# Fitting an antibody to aspartate ammonia-lyase

How can antibody loops cover a surface where acidic and basic side chains sit among aromatic rings? At this partly helical site on aspartate ammonia-lyase, a binder must bury greasy surface without stranding polar groups.

Target sequence: MSTNNINLAGEFYAMHALFRRGYVPALTLGNTKGVDILLYNPNNEKQFKVEVKTSSVTRNELNFGGENIGWRMGQKHEDIILDNLIYCFVFIPTNYTEQPRVFFVPSAEVARYVHWEHDHWLHNIPHKREVKDTDMRTFRILTRDFHQWENNFTLFE

Starting antibody Fv: VH: EVQLVESGGGVVQPGRSLRLSCAASEFTYSTYEMHWVRQAPGKGLEWVALIWVGFDFKYYADSVKGRFTISRDNSKNTLYLQMNSLRAEDTAVYYCARRPFTPRPSGGGMEVWGQGTTVTVSS VL: EIVMTQSPAFMSATPGDKVNISCKASQDISSYLNWYQQKPGEAAIFIIQEASTLKPGISPRFSGSGYGTDFTLTINNIESEDAAYYFCLQGRLYPETFGGGTKVEIK

Predicted complex (target, then binder):
Amino acid sequence: MSTNNINLAGEFYAMHALFRRGYVPALTLGNTKGVDILLYNPNNEKQFKVEVKTSSVTRNELNFGGENIGWRMGQKHEDIILDNLIYCFVFIPTNYTEQPRVFFVPSAEVARYVHWEHDHWLHNIPHKREVKDTDMRTFRILTRDFHQWENNFTLFE
Amino acid sequence: EVQLVESGGGVVQPGRSLRLSCAASEFTYSTYEMHWVRQAPGKGLEWVALIWVGFDFKYYADSVKGRFTISRDNSKNTLYLQMNSLRAEDTAVYYCARRPFTPRPSGGGMEVWGQGTTVTVSS
Amino acid sequence: EIVMTQSPAFMSATPGDKVNISCKASQDISSYLNWYQQKPGEAAIFIIQEASTLKPGISPRFSGSGYGTDFTLTINNIESEDAAYYFCLQGRLYPETFGGGTKVEIK
């Protein structure tokens, strides 16, 4: 499956999850700066921006706490913090008999993690060779911590 | 062991400014989040502001946004709260507190608190 | 933001009593609730981490329980030195928010 197809699958699964909970989401299809979904909650009349990130890869990385799902991020995500910006991290298993998973995380918590993880990687993990400080970042959720963010629709309420 | 000591409180008239200080006996720059919290007489605690010490992020309660500025001076191991345009409702004991800068599932709480400094805003 | 409702606001206890203090969250905070003790004029002390984990150096007379929205701090065999202001703090989301506090007096 191409990268574009996986990202679209993630966006539509996020839309499915949000509609099923009674929200009014609208896809921007890349036409709105850094926002994949505009969300209206009709019960409290609140509005949100949702950025969708999709991954199909699980990992077991002892240096980052063990079993996890990771989503590719950039250095800019260290600094993007808005009260009404929520990330929807979607996991699309390569085994099609497994259901996708969704995690909702406030932008401040994503920024916090991305800052921490990159600093930890640079300074606290032994490397055989000198490492380059690039703009690549990762947001990870450990399997044992899924309960914190998985299906966390309370962020919209 | 880390100790936090606030200072700079006092009695001031509405509309005036004060600068609070929080001195740390040990100060580790990149691994902590620092907070200001206040308690008005007879009331519960209210969070005021935070700073991520190792990064360029500050966050304020709506009640103080635009009037208060949190900052730090690493060479002096000191956290500051600049309070401008003070109002009677800003009257409180102000505490500084420190928490680890780690992911929330593995992060602690506000591990170390100061004893507080009293700010009274009255005419 | 997450509203924490703490009760009672005030209680009076006799040495040897078992005391329960409640905090309720307006939404699910999992286990991310911390308990603190503060005596007048003193710095607050972190006593219970993540609903139930006793901090090092804190008397085992203190315990915590709860998950989701309902949490309890329990003080067994309360002693005169336990007279203090107790408060909960949710640590799940910014802004981290406090319960209204409980003043405990010992007769």

All structures and binding outcomes here are computed, and none is measured. Binder residues are marked HC (heavy chain) or LC (light chain) and numbered sequentially along each chain; unmarked residues are the target's. Each step modifies the baseline, the best design so far, and only an improvement is carried forward.

Initially, HC E33 forms a salt bridge with R112, the third HC loop lies against Y113 and W116, and the light chain meets Q148 and W149.

## Step 1: HC V53→S, HC D56→K, LC Y94→L

Problem: If I introduce these substitutions, does predicted binding go down?

Solution: No, it goes up, giving a new baseline. HC D56 has no steady contact, whereas lysine reaches H115 and pairs with acidic D119. LC L94 gives up tyrosine's hydrogen bond to R112 but rests against E109, bonding to it through its own backbone. HC position 53 stays uninvolved. The new charge pair plausibly helps, though no substitution is isolated.

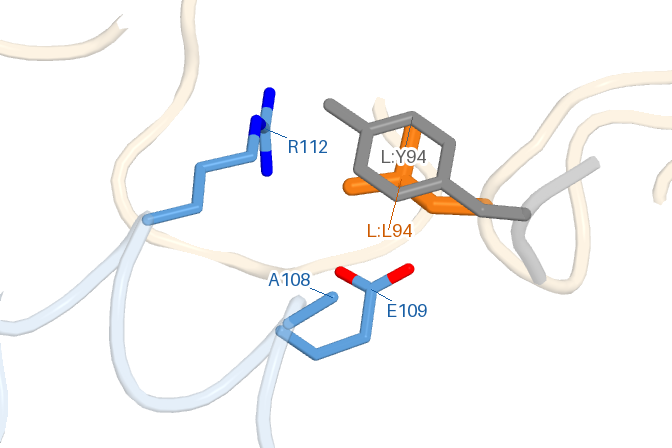
LC Y94→L near A108, E109 and R112, with the old side chain gray, the new one orange and target residues blue. In every panel, a dashed line is a polar contact in that particular model; the text goes by what most predictions agree on, which may be fewer bonds.

## Step 2: HC K56→D, LC Y32→F, LC R92→M

Problem: Does this trio reduce predicted binding?

Solution: Yes, sharply, and no reliable complex emerges. In the baseline, HC K56 pairs with D119, while LC Y32 and LC R92 hydrogen-bond to Q148. Reversing that charge and removing both polar side-chain donors probably sacrifices too much.

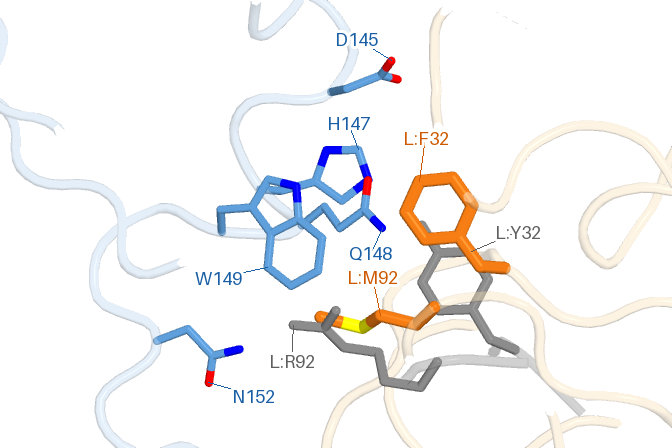
LC R92→M and LC Y32→F near H147, Q148 and W149.

## Step 3: HC W52→F, HC K56→N, HC P105→I

Problem: Would you expect these changes to loosen the binder's hold?

Solution: Yes, the modelled hold loosens. Neutral HC N56 loses the D119 salt bridge and only grazes H115. HC F52 trades D119 for W116, and HC I105 finds Y113 and F139 as the pose moves. The new hydrophobic contacts apparently fail to repay the losses.

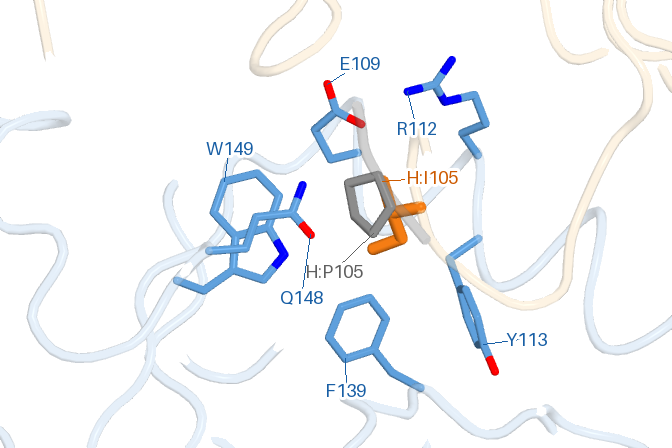
HC P105→I near Y113, F139, Q148 and W149.

## Step 4: HC T102→S, HC P103→A, LC L94→F

Problem: If this variant were made, would it lose grip?

Solution: Yes, its predicted grip loosens greatly, leaving the docking uncertain. HC T102 contributes little direct contact, but HC P103 nestles against Y113 and W116, and LC L94 against A108 and E109. Losing proline's rigid ring or crowding the leucine site could be responsible.

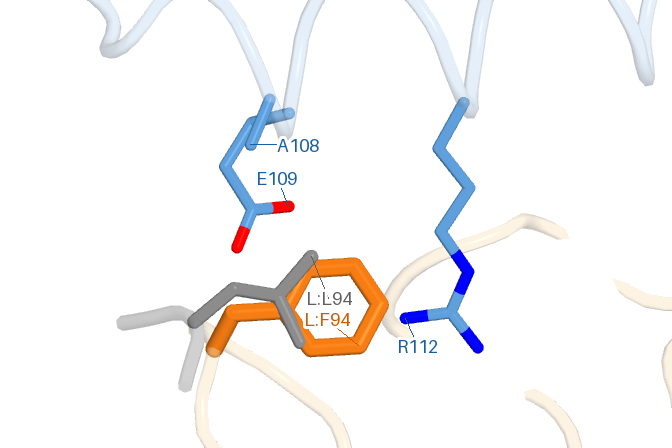
LC L94→F beside A108, E109 and R112.

## Step 5: HC F57→L, LC R92→K, LC L93→M

Problem: If I make these conservative swaps, does computed binding go down?

Solution: Yes, it drops steeply. HC F57 spans I81, A111, R112 and H115; leucine keeps only I81 and R112. LC K92 still bonds to Q148 but leaves W149, while LC M93 trades P106 for E109 and L155. A broad ring may cover the helix better than a branched chain.

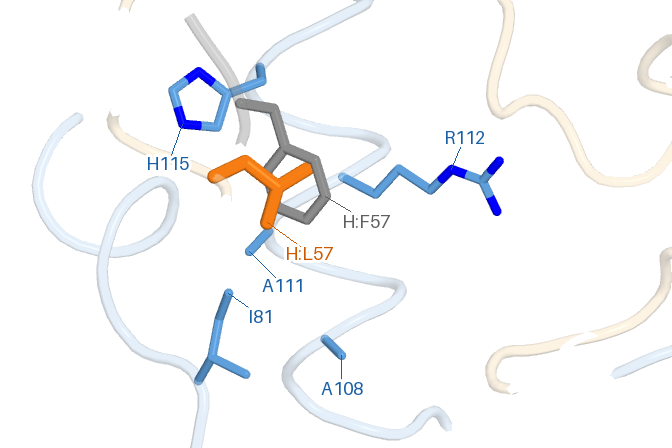
HC F57→L among I81, A111, R112 and H115.

## Step 6: HC S106→F

Problem: Does HC S106→F reduce predicted binding?

Solution: Yes, it reduces it. Serine has no stable partner, and phenylalanine reaches Q148 and W149. However, HC K56 loses its backbone bond to H115, HC F101 leaves R112, and LC L94 leaves A108. In this setting, fitting the ring seems to disturb the wider interface.

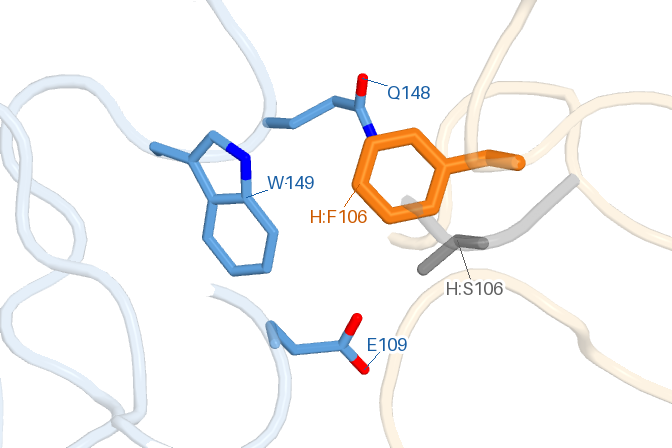
HC S106→F near Q148 and W149.

## Step 7: HC F101→I, HC P103→G, LC L93→T

Problem: Would you expect these smaller residues to loosen the hold?

Solution: Yes, the predicted hold is much looser. HC I101 keeps W116 but loses R112. HC G103 scarcely reaches Y113 and W116, and LC T93 only brushes W149, where leucine sits firmly. Together they probably bury too little hydrophobic surface.

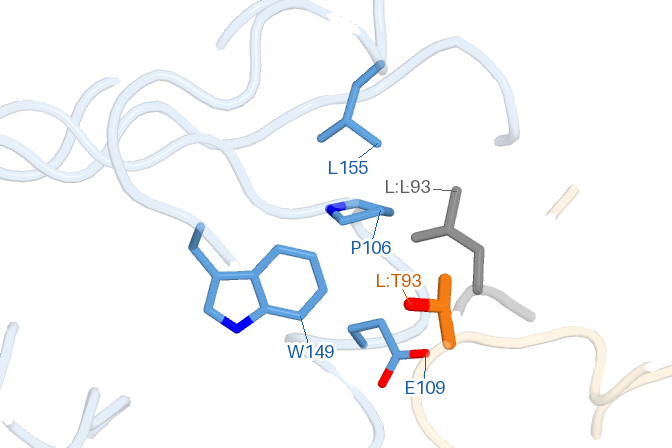
LC L93→T near P106, E109, W149 and L155.

## Step 8: HC G107→K

Problem: Would the HC G107→K variant lose grip?

Solution: No, its modelled grip tightens, and it becomes the baseline. Glycine makes no lasting contact; lysine forms a salt bridge with E109 and lies along R112. The attraction appears to outweigh both the nearby positive charge and HC F57's lost contact with I81.

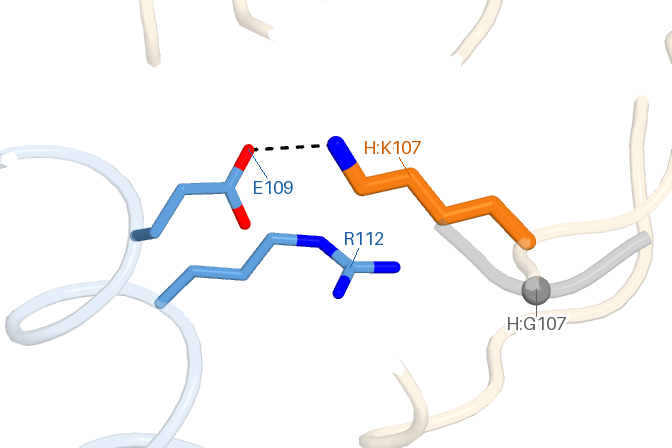
HC G107→K beside E109 and R112.

## Step 9: HC Y59→F, HC F101→L, HC R104→P

Problem: If I introduce this set, does predicted binding go down?

Solution: Yes, it falls a long way. HC F59 loses I81, HC L101 loses R112, and HC P104 meets Y113 instead of arginine's partner L142. The binder shifts, taking HC P103 from Y113 to F64 and G65. Proline's restricted backbone may redirect the loop, although either other change could contribute.

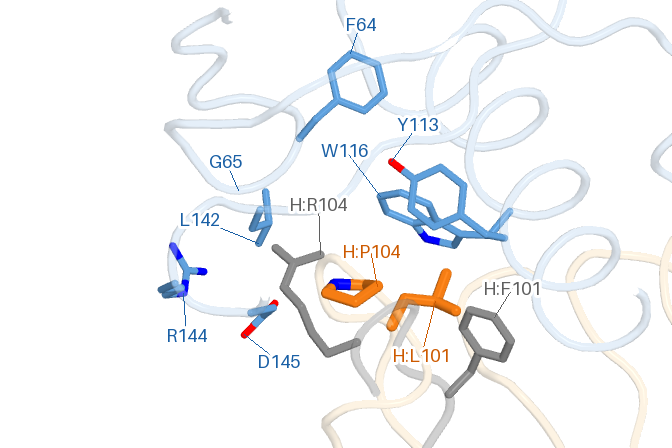
HC R104→P and HC F101→L, with Y113, W116, L142 and R144.

## Step 10: HC P105→F, HC S106→F, LC S30→I

Problem: Do these hydrophobic substitutions reduce predicted binding?

Solution: No, they increase it and set a new baseline. HC F105 lies against R112, while HC F106 covers D145 and Q148, previously contacted by HC P105. LC I30 reaches H147, which serine does not hold, and LC R92 gains hydrogen bonds to Q148. Since HC S106→F alone hurts in step 6, context matters: replacing the neighbouring proline may make room for its ring.

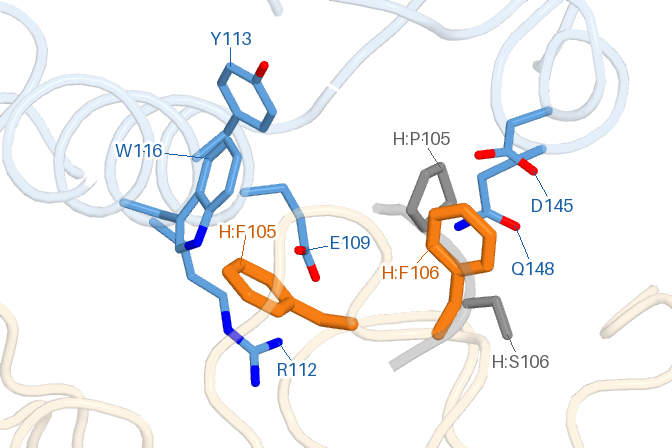
HC P105→F and HC S106→F near R112, D145 and Q148, with the old binder laid onto the new pose.

## Step 11: LC L93→E

Problem: Would you expect LC L93→E to loosen the hold?

Solution: Yes, the computed hold loosens severely. Leucine sits against W149 and L155, which glutamate hardly reaches, and neighbouring LC R92 loses hydrogen bonds to Q148. A carboxylate is probably ill suited to this greasy patch near acidic E109.

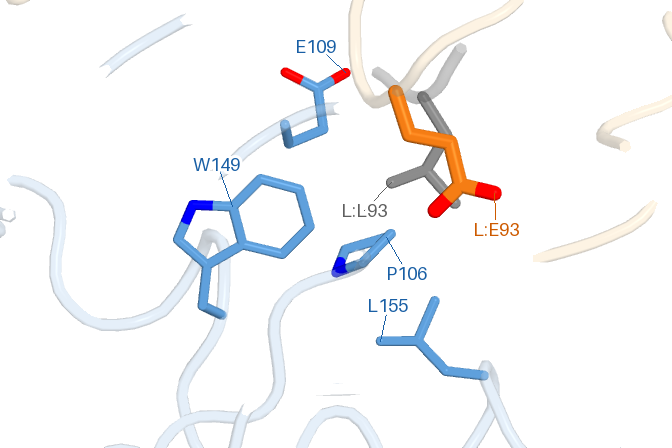
LC L93→E near E109, W149 and L155.

## Step 12: HC Y59→F, HC F105→L, HC F106→Y

Problem: If this variant were made, would its grip weaken?

Solution: Yes, its predicted grip weakens. HC F59 and HC L105 keep their predecessors' partners, but HC Y106 only skims D145 and Q148, and LC R92 loses contacts with Q148. The added hydroxyl may fit poorly, though it is not tested alone.

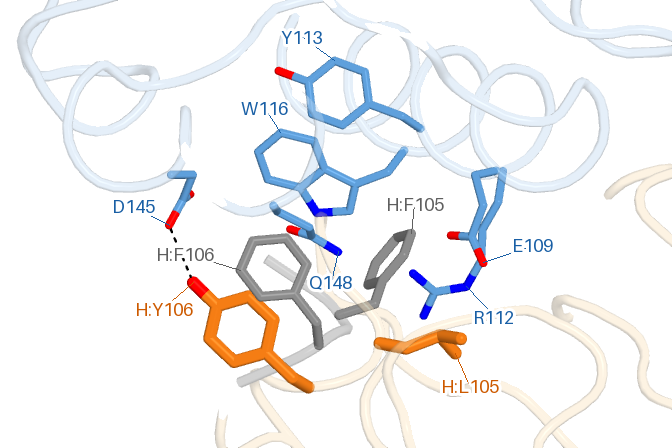
HC F106→Y and HC F105→L near R112, D145 and Q148.

## Step 13: HC F106→T

Problem: If I introduce HC F106→T, does modelled binding go down?

Solution: Yes, it drops heavily. Threonine leaves D145 and Q148 and merely grazes R112. HC P103 loses Y113, and LC R92 loses bonds to Q148, suggesting that the ring now supports contacts beyond its own.

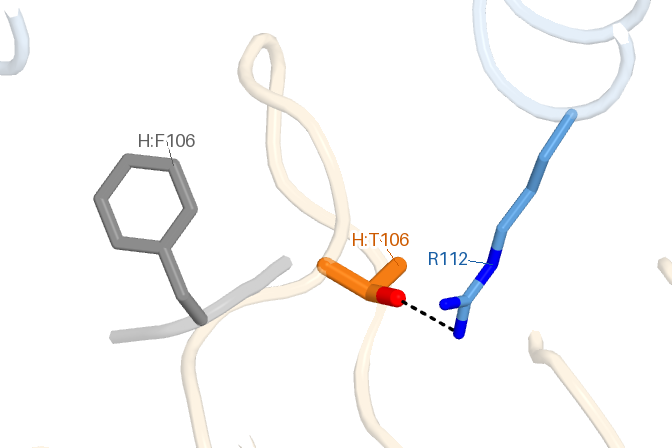
HC F106→T near R112, with the old binder laid onto the new pose.

## Step 14: HC E33→Q, HC W52→F, LC Y32→R

Problem: Does this combination reduce predicted binding?

Solution: Yes, greatly. HC Q33 replaces the R112 salt bridge with a neutral hydrogen bond. HC F52 exchanges D119 for H115 and W116, while LC R32, like tyrosine, makes little contact with Q148. LC I30 also leaves H147. Removing the countercharge to R112 is a plausible, unisolated cause.

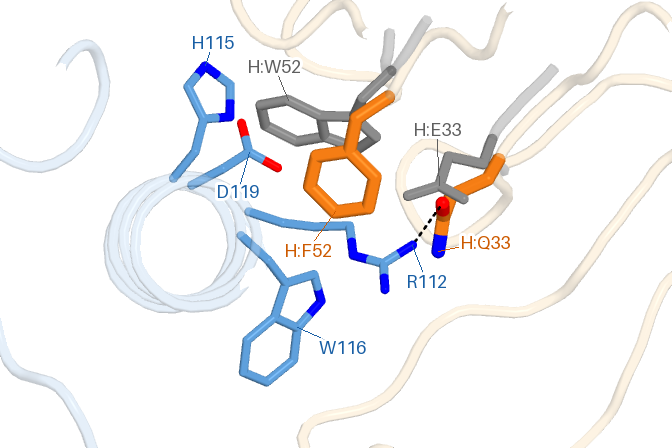
HC W52→F and HC E33→Q near R112, H115, W116 and D119.

## Step 15: HC F106→S

Problem: Would you expect HC F106→S to loosen the hold?

Solution: Yes, the predicted hold loosens. Serine hydrogen-bonds to Q148 but gives up the ring's packing there and on D145. As with threonine, HC P103 loses Y113 and LC R92 loses bonds to Q148. Serine's own bond may explain its smaller penalty.

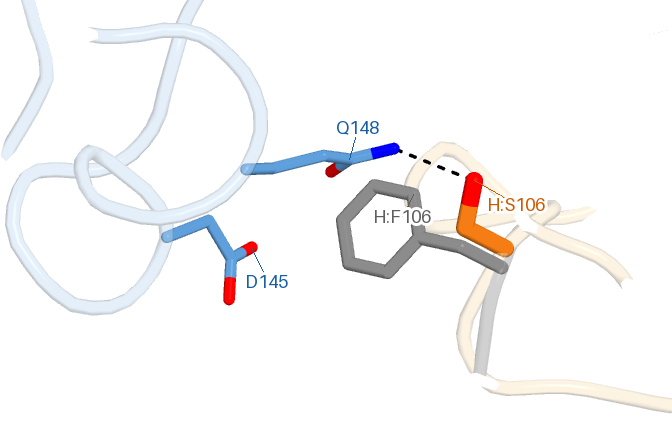
HC F106→S beside D145 and Q148.

## Step 16: HC R99→Q, HC R104→D, LC R92→N

Problem: Would a variant without these arginines lose grip?

Solution: Yes, its computed grip is far weaker, with no dependable binding arrangement. HC R99 and HC R104 sit near like charges, R112 and R144, so replacing them might relieve repulsion. But HC R104 also pairs with D145, which aspartate would repel, and LC N92 may be too short to preserve arginine's bonds to Q148.

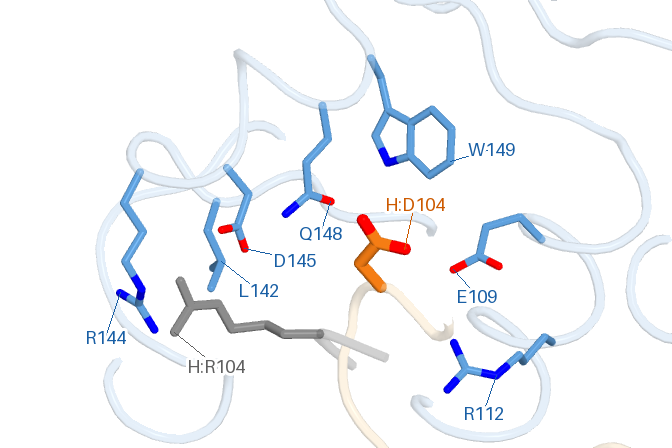
HC R104→D near L142, R144 and D145.

## Step 17: HC F101→L, HC R104→K, HC F106→G

Problem: If I introduce these changes, does predicted binding go down?

Solution: Yes, it plunges, and the binder's placement becomes uncertain. HC K104 keeps the charge that suits D145, but the rings covering R112 and W116 (HC F101) and D145 and Q148 (HC F106) disappear. Lost packing and glycine's flexibility are likely contributors.

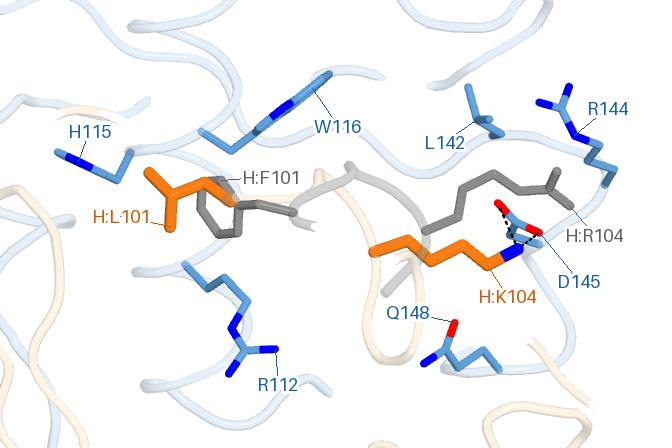
HC R104→K and HC F101→L near R112, W116, R144 and D145.

## What the target wants

The best design comes from step 10 and combines HC V53→S, HC D56→K, HC P105→F, HC S106→F, HC G107→K, LC S30→I and LC Y94→L. It is predicted to bind far better than the start, with a confidently modelled interface.

Final sequence: VH: EVQLVESGGGVVQPGRSLRLSCAASEFTYSTYEMHWVRQAPGKGLEWVALIWSGFKFKYYADSVKGRFTISRDNSKNTLYLQMNSLRAEDTAVYYCARRPFTPRFFKGGMEVWGQGTTVTVSS VL: EIVMTQSPAFMSATPGDKVNISCKASQDIISYLNWYQQKPGEAAIFIIQEASTLKPGISPRFSGSGYGTDFTLTINNIESEDAAYYFCLQGRLLPETFGGGTKVEIK

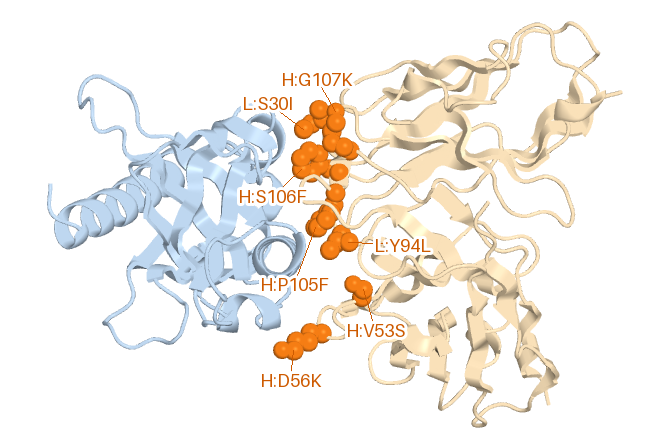
The final complex, with the target pale blue, the binder pale orange and side chains that differ from the start as orange spheres.

Around R112, H115 and W116, the predictions favor acidic HC E33, aromatic HC F57, HC F101 and HC F105, and HC P103 against Y113 and W116. They favor positive side chains at HC 56, HC 104 and HC 107, although of their salt bridges only that of HC R104 to D145 appears in the final model.

Around Q148, they favor hydrogen-bonding LC R92 and the ring of HC F106, provided its surroundings accommodate it. Nonpolar LC I30 meets H147, LC L93 covers W149 and L155, and LC L94 rests against E109.

The clearest things to avoid, from single substitutions, are an acid at LC 93 and a small polar residue at HC 106 in the final loop. Grouped changes also argue, less specifically, against shrinking the aromatic contacts or removing the charged and polar partners of R112, D145 and Q148.